# Substitutions in a minibinder against a phage head-tail adapter protein

The target is a phage head-tail adapter protein from unclassified Breznakia.

Target sequence: MLTLKIEAQRPMQSKVDFVELYALSSAKQMIKMEESMRNHEYKNCMIQIRCDEQSCRIEITGANYQMTSIVSYDYKSKNILNYQYERGVK

Starting binder sequence: DLEGLRKGMEENLEGLSEEELEDRLFQFYYRYSAVAMRRAGRNSPRARRLLQRAYSSLKRAVLTGDRKYYREAREYGLQAIRALEEEEAQ

This is the structural model for those sequences.
Amino acid sequence: MLTLKIEAQRPMQSKVDFVELYALSSAKQMIKMEESMRNHEYKNCMIQIRCDEQSCRIEITGANYQMTSIVSYDYKSKNILNYQYERGVK
Amino acid sequence: DLEGLRKGMEENLEGLSEEELEDRLFQFYYRYSAVAMRRAGRNSPRARRLLQRAYSSLKRAVLTGDRKYYREAREYGLQAIRALEEEEAQ
Repeated sequence: MLTLKIEAQRPMQSKVDFVELYALSSAKQMIKMEESMRNHEYKNCMIQIRCDEQSCRIEITGANYQMTSIVSYDYKSKNILNYQYERGVK
Repeated sequence: DLEGLRKGMEENLEGLSEEELEDRLFQFYYRYSAVAMRRAGRNSPRARRLLQRAYSSLKRAVLTGDRKYYREAREYGLQAIRALEEEEAQ
């Protein structure tokens, strides 16, 4: 059974929330394609995603904003197992 | 504006692909957040809470691919629009 845990919500910040959703979608795609690295700018934030065979590390950096999170997954099934913020949002 | 956002969210979503659902709900969340910040100002805490719930559902939907969470995000978004419409009808 897939169990997904999401840490407590941060205060709503519409731009950075949208960037996080985009980065999550990108990480999910990278897992399926077995892609190890993406770097690009989106909505004035820099998104860096680094994946290995166990997890993807997402780093988003913008003006006065930094988020780091980890998506854990099963390499064979590509199913996502866990999503955690590394240092708390904000 | 709010009417256009509401019409877009009232369409039947069951025939859409996962990518189409993500795009529709990402655009709804982004546009709604911008409108809510301008219209609600400091006096619409209910709409802000509903938007947070929609965002949490969208994260879970993207990570799991489970249509249940897309439907939950849609419902919370519509409730947020209703909250703003009730405030404007004063």

Nothing here is measured in a laboratory: both the structures and the effects of the substitutions are computed predictions.

## Step 1: F26W

The binder's F26, on helix 2, rests against target F18 and L21. The F26W variant's predicted affinity sinks below that of the starting design, which remains the running best. The variant cannot be placed reliably on the target, so its contacts are unknown. The larger indole ring may not fit this hydrophobic patch.

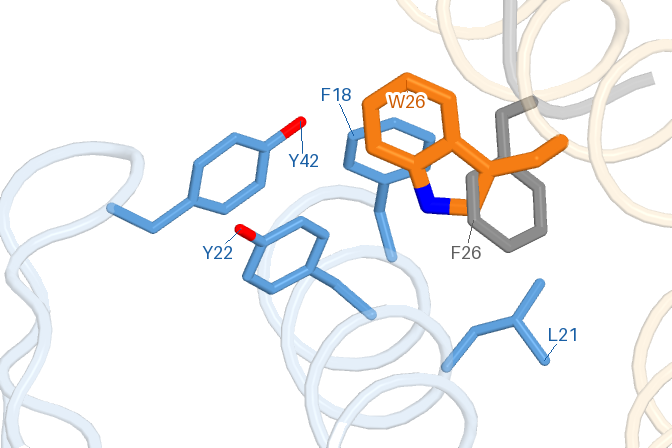
F26W beside target F18, L21, Y22 and Y42, with the old side chain gray, the new one orange and the target's residues blue. Throughout, dashed lines are the polar contacts of just the one model drawn; a bond that most other predictions lack is treated as absent in the text.

## Step 2: M37H

Farther along helix 2, binder M37 only grazes target M12 and S14. There is reason to expect that M37H makes binding weaker. No dependable arrangement of the complex emerges. A rigid, polar ring may suit this spot less than flexible methionine, although such light contacts explain little.

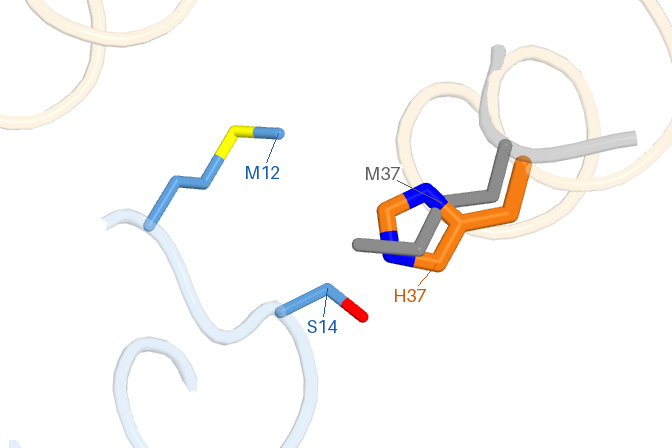
M37H near target M12 and S14, with the variant laid onto the earlier design's pose.

## Step 3: F26I+F28Y

On helix 2, binder F26 touches target F18 and L21, while binder F28 has no lasting contact with the target. The F26I+F28Y variant is predicted to be a stronger binder and becomes the running best.

I26 keeps both partners, and Y28 stays out of the interface. Binder Y29 gains target F18, and target L24 now meets binder L63 instead of K59. A compact isoleucine may let the helices settle better, but neither substitution is tested alone.

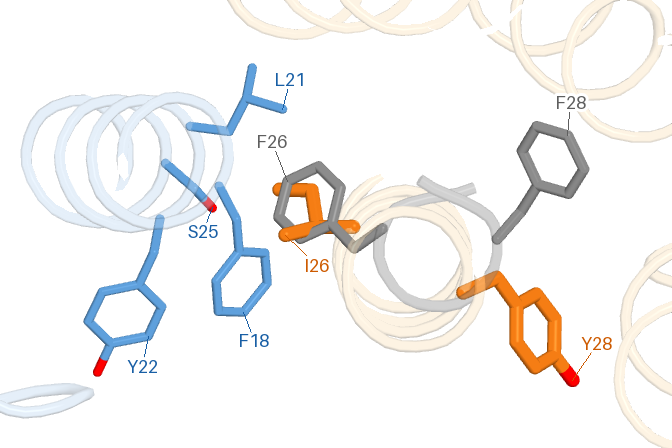
F26I+F28Y with target F18, L21, Y22 and S25.

## Step 4: I26M

The binder's new I26 lies against target F18 and L21. With I26M, computed affinity falls below the running best. Methionine keeps target L21 and reaches Y22 and S25, but leaves F18. The position may prefer a short, β-branched side chain to a flexible one that costs more entropy to hold still.

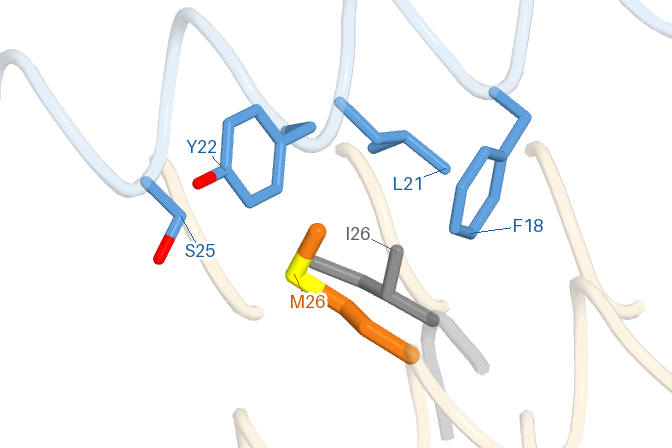
I26M with target F18, L21, Y22 and S25.

## Step 5: V62F

Binder V62, on helix 3, touches target L24, and its backbone forms a hydrogen bond with target K28. V62F is expected to weaken binding.

The hydrogen bond survives, but the ring meets target L21 instead of L24, and the binder shifts. Contacts appear elsewhere, including binder I26 with target Y22 and binder M37 with target M12. The bulky ring probably displaces a better fit than these additions provide.

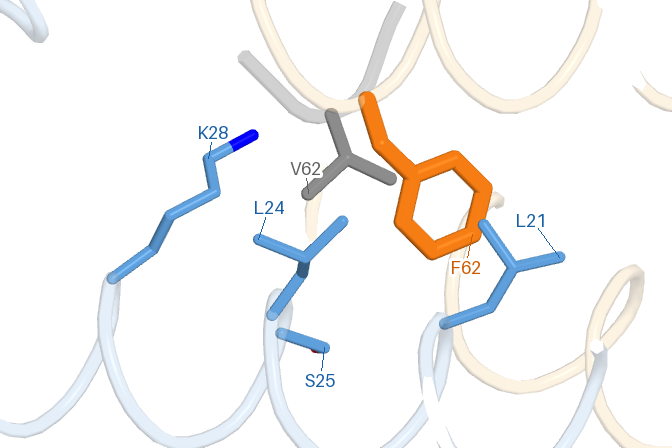
V62F with target L21, L24, S25 and K28.

## Step 6: Y30Q

Binder Y30, on helix 2, leans on target F18 and K43. Set against the running best, the Y30Q variant is modelled as a weaker binder. Glutamine retains target F18 but loses K43, and binder Y29 parts from target D17. The broad aromatic ring likely covers this surface better than a slender amide.

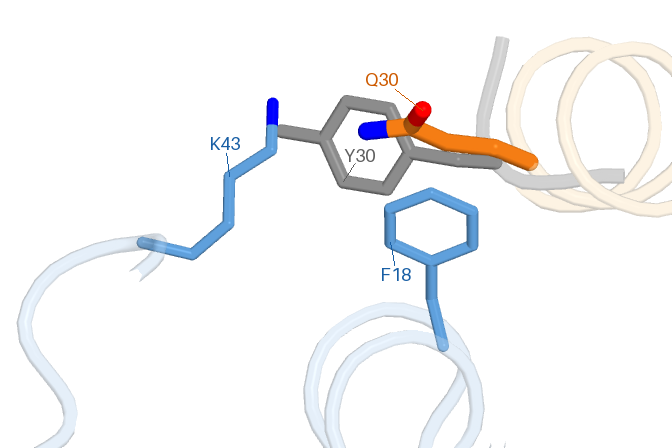
Y30Q with target F18 and K43.

## Step 7: L63K

Binder L63, on helix 3, nestles among target L24, I80 and Y83. The L63K variant's predicted affinity drops far below the running best. No trustworthy binding pose is found. A likely cause is the cost of stripping water from a charged amine to place it among largely nonpolar side chains.

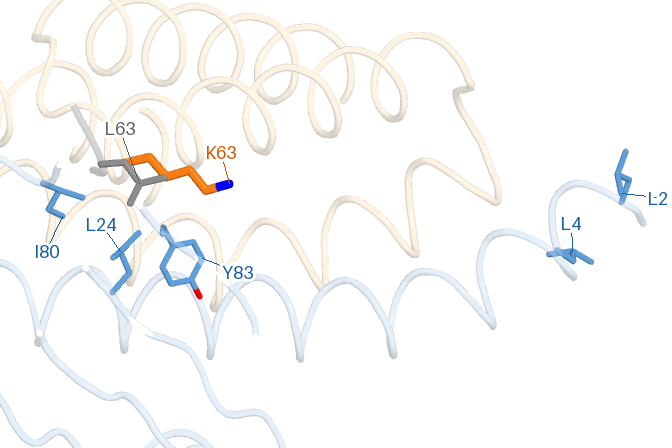
L63K with target L2, L4, L24, I80 and Y83.

## Step 8: L63H+Y70T

Binder L63 contacts target L24, I80 and Y83, while binder Y70, on helix 4, just brushes target K28. There is reason to expect that L63H+Y70T makes binding much weaker. Again the binder has no reliable placement. By analogy with step 7, polar histidine in the hydrophobic patch is the suspect, though Y70T may contribute.

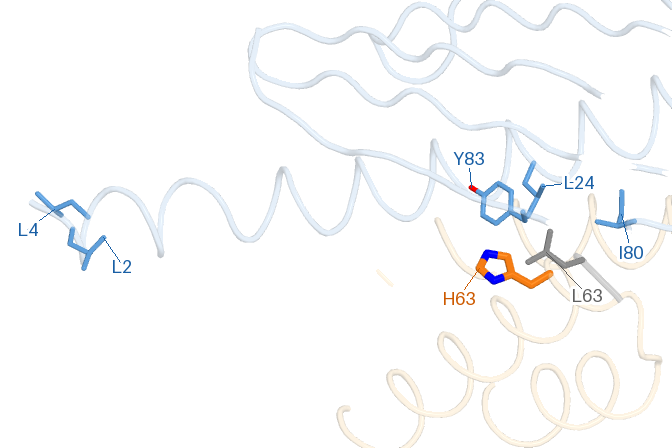
L63H with target L2, L4, L24, I80 and Y83.

## Step 9: L58Y+L63M

On the binder's helix 3, L58 touches target L21, and L63 touches target L24, I80 and Y83. The L58Y+L63M variant is predicted to be a far weaker binder than the running best.

Y58 still meets target L21, but M63 retains only target Y83. Position 63 may need leucine's shape as well as its hydrophobicity, or tyrosine may crowd position 58. The pair does not separate these explanations.

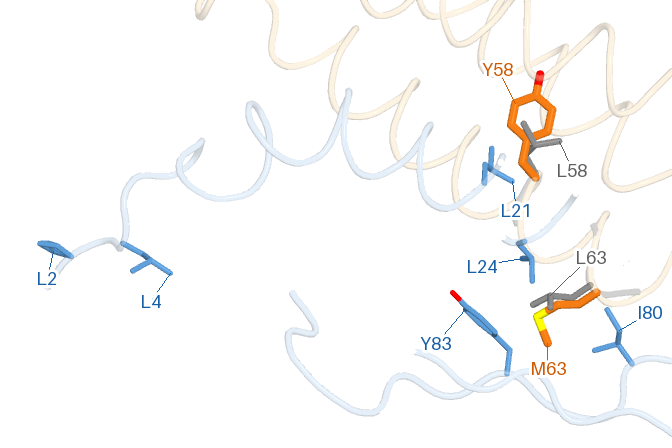
L58Y+L63M with target L2, L4, L21, L24, I80 and Y83.

## Step 10: E85D

Binder E85, on helix 4, makes no persistent contact with the target. The E85D variant's modelled affinity sinks below the running best. D85 also stays clear of the target, while binder L63 loses target L24. Local contacts do not explain the result, though aspartate's lower helix propensity might unsettle the fold.

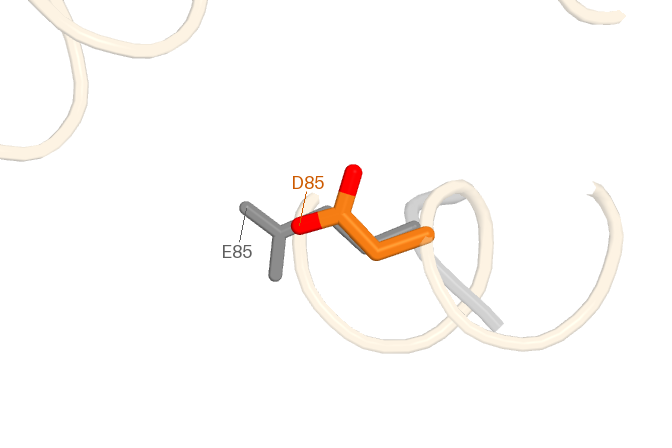
E85D, with the old binder laid onto the new pose and no target residue close enough to draw.

## Step 11: A36S

Binder A36, on helix 2, has no regular partner on the target. A36S is expected to strengthen binding, and it joins F26I+F28Y in the running best.

Serine does not engage the target either, but the pose changes. Binder I26 gains target Y22, binder Y30 and S33 gain target K15, and binder Y29 leaves target D17 and L21. The benefit appears indirect, and the contacts do not show why serine moves the binder.

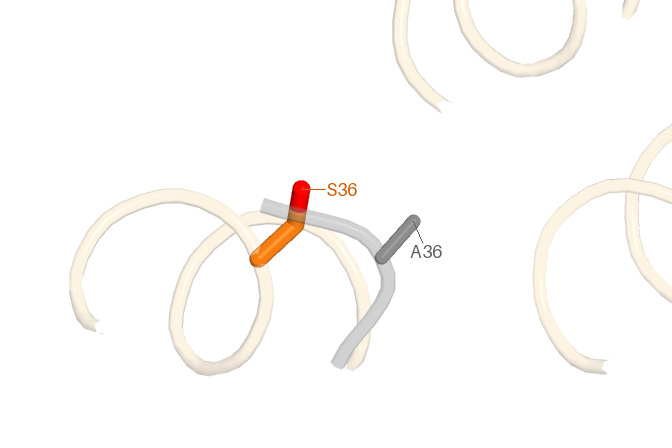
A36S, with no target residue close enough to draw.

## Step 12: R60F

In the current pose, binder R60 on helix 3 lies against target E7 and forms a salt bridge with it. The R60F variant is computed to be a weaker binder than the running best. The ring finds target L4 and I6, but the salt bridge disappears, as does a hydrogen bond from binder K59 to the backbone of target A8. The new hydrophobic contacts apparently do not repay these losses.

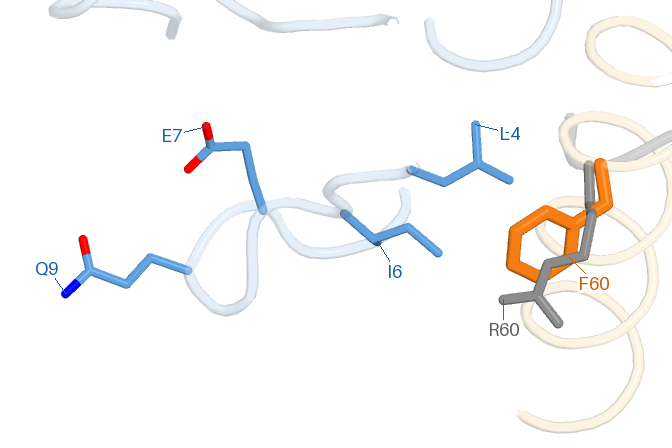
R60F with target L4, I6, E7 and Q9.

## Step 13: Y29L

Binder Y29, on helix 2, now rests only on target F18. The Y29L variant's predicted affinity rises above the running best, and the substitution is carried forward.

Leucine keeps target F18. Binder Y55 gains a hydrogen bond to the backbone of target D17, binder K59 a salt bridge with target E20, and binder E18 a contact with target K28. Other contacts lapse, including binder I26 with target Y22. The smaller side chain may let its neighbours seat more favorably.

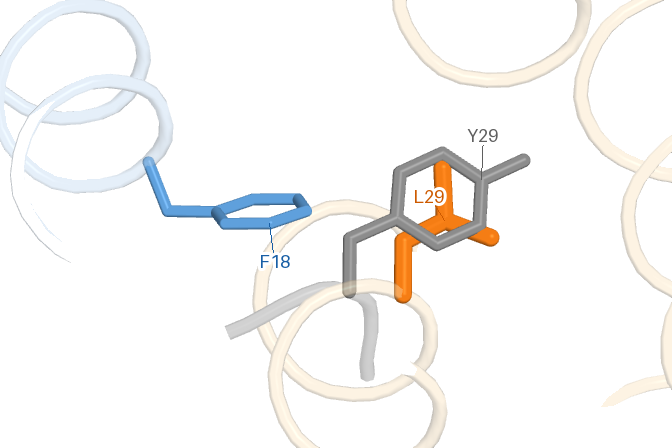
Y29L with target F18.

## Step 14: I26L+L29F

On the binder's helix 2, I26 touches target L21 and L29 touches target F18. There is reason to expect that I26L+L29F makes binding much weaker.

Both contacts persist, and L26 adds target Y22. However, binder E18 loses its packing against target K28 and its salt bridge with target K32, and binder E19 leaves target Q29. Altered shapes in mid-helix may lever its acidic end away from the target.

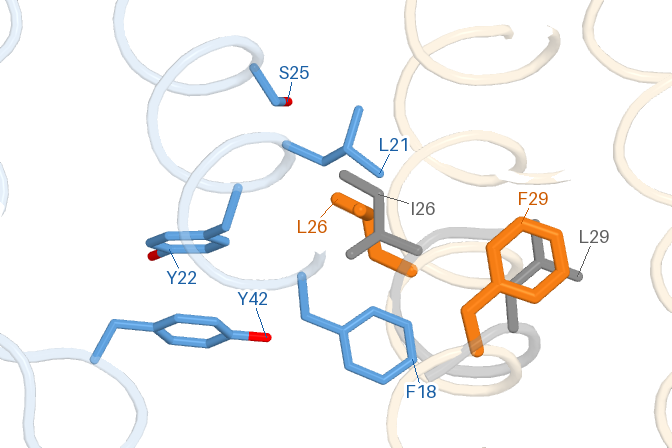
I26L+L29F with target F18, L21, Y22, S25 and Y42.

## Step 15: V62K

Binder V62 now fits among target L21, L24 and S25, with its backbone hydrogen-bonded to target K28. Set against the running best, the V62K variant is predicted to be a far weaker binder. Its position on the target is unresolved. Lysine would bring a long, charged chain to a mostly hydrophobic site beside another lysine. Together with V62F, this suggests a need for something small and nonpolar.

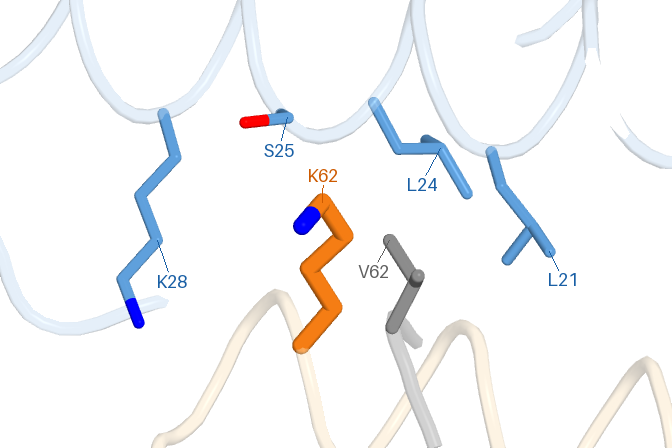
V62K with target L21, L24, S25 and K28.

## Step 16: K59F

Binder K59, on helix 3, forms a salt bridge with target E20 and a hydrogen bond with target Y85, and it lies along target L21 and Y83. The K59F variant's computed affinity stays about level with the running best, so K59 is retained. Phenylalanine contacts target E20, L21, L24 and Y83. Added hydrophobic burial plausibly offsets the lost polar bonds.

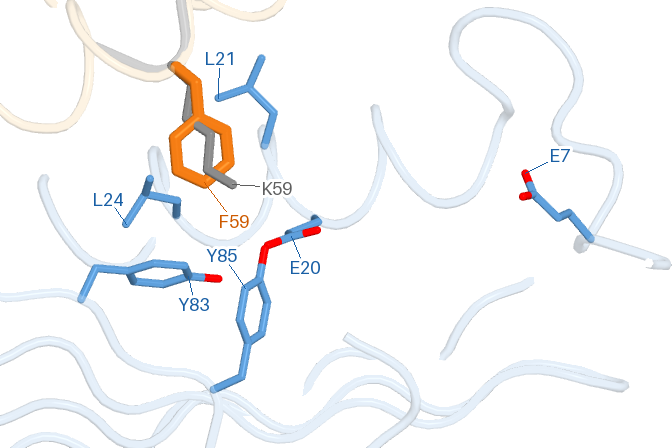
K59F with target E7, E20, L21, L24, Y83 and Y85.

## Step 17: Y55W+A61W

On helix 3, binder Y55 spans target Q13, D17, F18 and L21 and hydrogen-bonds to the D17 backbone. Binder A61 scarcely reaches target K28. Y55W+A61W is expected to weaken binding greatly.

W55 loses target Q13 and the hydrogen bond, while W61 remains peripheral. The binder shifts, and its E18 loses the salt bridges with target K28 and K32. Added bulk probably forces the move, but either tryptophan could be responsible.

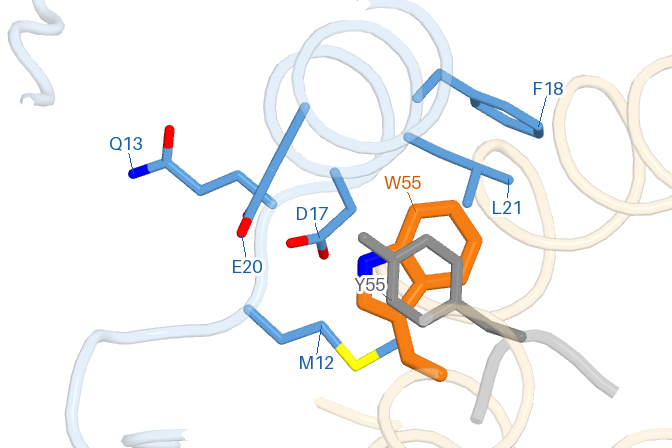
Y55W with target M12, Q13, D17, F18, E20 and L21.

## Step 18: L29F+R53Q

Binder L29 touches target F18, whereas binder R53, on helix 3, has no stable target contact. The L29F+R53Q variant is modelled as a roughly equivalent binder, and the running best stands.

F29 keeps target F18, and Q53 remains unengaged. Binder I26 gains target F18 and Y22, perhaps balancing lost polar bonds from binder Y55 and K59. Because L29F is tolerated here, I26L becomes the likelier cause of the drop in step 14, though it is not isolated.

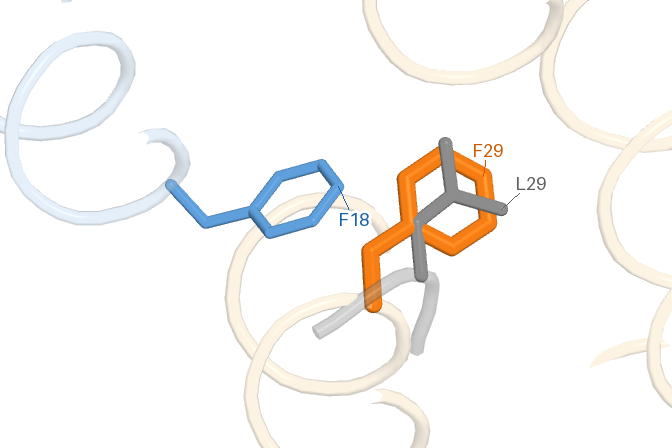
L29F with target F18.

## Step 19: S56P+Y70H

Binder S56, on helix 3, has no consistent target partner, and binder Y70, on helix 4, now hydrogen-bonds to target K28. The S56P+Y70H variant's predicted affinity stays about level with the running best, and the pair is not kept.

Neither new residue holds a target contact, so the Y70 hydrogen bond seems dispensable. Contacts elsewhere change much as in step 18. Proline usually disrupts a helix, and the contacts do not explain its tolerance here.

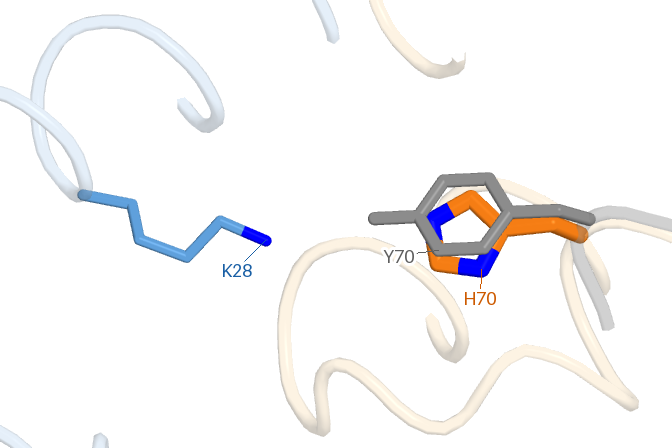
Y70H with target K28.

## What the target wants from a binder

The overall best design carries F26I+F28Y+Y29L+A36S. Its interface is modelled with confidence, and it is predicted to bind far more strongly than the starting design.

Final binder sequence: DLEGLRKGMEENLEGLSEEELEDRLIQYLYRYSAVSMRRAGRNSPRARRLLQRAYSSLKRAVLTGDRKYYREAREYGLQAIRALEEEEAQ

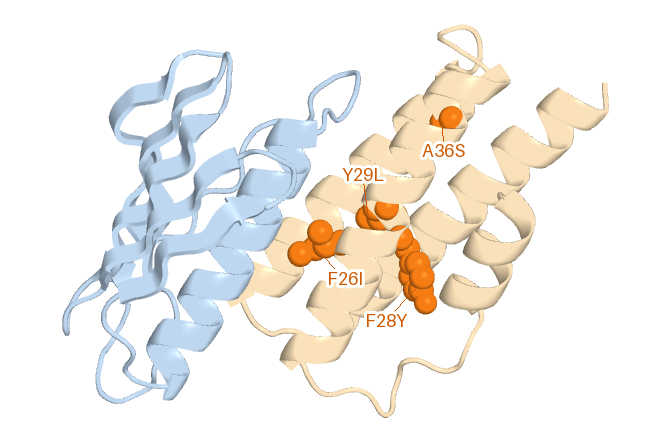
The final complex, with the target pale blue, the binder pale orange and the side chains that differ from the start as orange spheres.

The predictions favor a closely fitted hydrophobic face on binder helices 2 and 3. On helix 2, they favor β-branched isoleucine at 26 against target L21, leucine or possibly phenylalanine at 29 against target F18, and an aromatic ring at 30. On helix 3, they favor keeping Y55 and L58 over target L21, a small nonpolar residue at 62, and leucine at 63 among target L24, I80 and Y83.

Around this core, they favor complementary charge, with binder E18 and E22 facing target K28 and E18 also reaching target K32, although neither glutamate is varied directly. Binder position 59 accepts lysine or phenylalanine, whereas 60 prefers arginine to phenylalanine. Outside the interface, serine is preferred to alanine at 36, and glutamate to aspartate at 85.

The predictions disfavor lysine at binder positions 62 and 63, larger rings at 26 and 62, histidine at 37, and paired tryptophans at 55 and 61. Against this target, they reward a side chain's fit more than its size.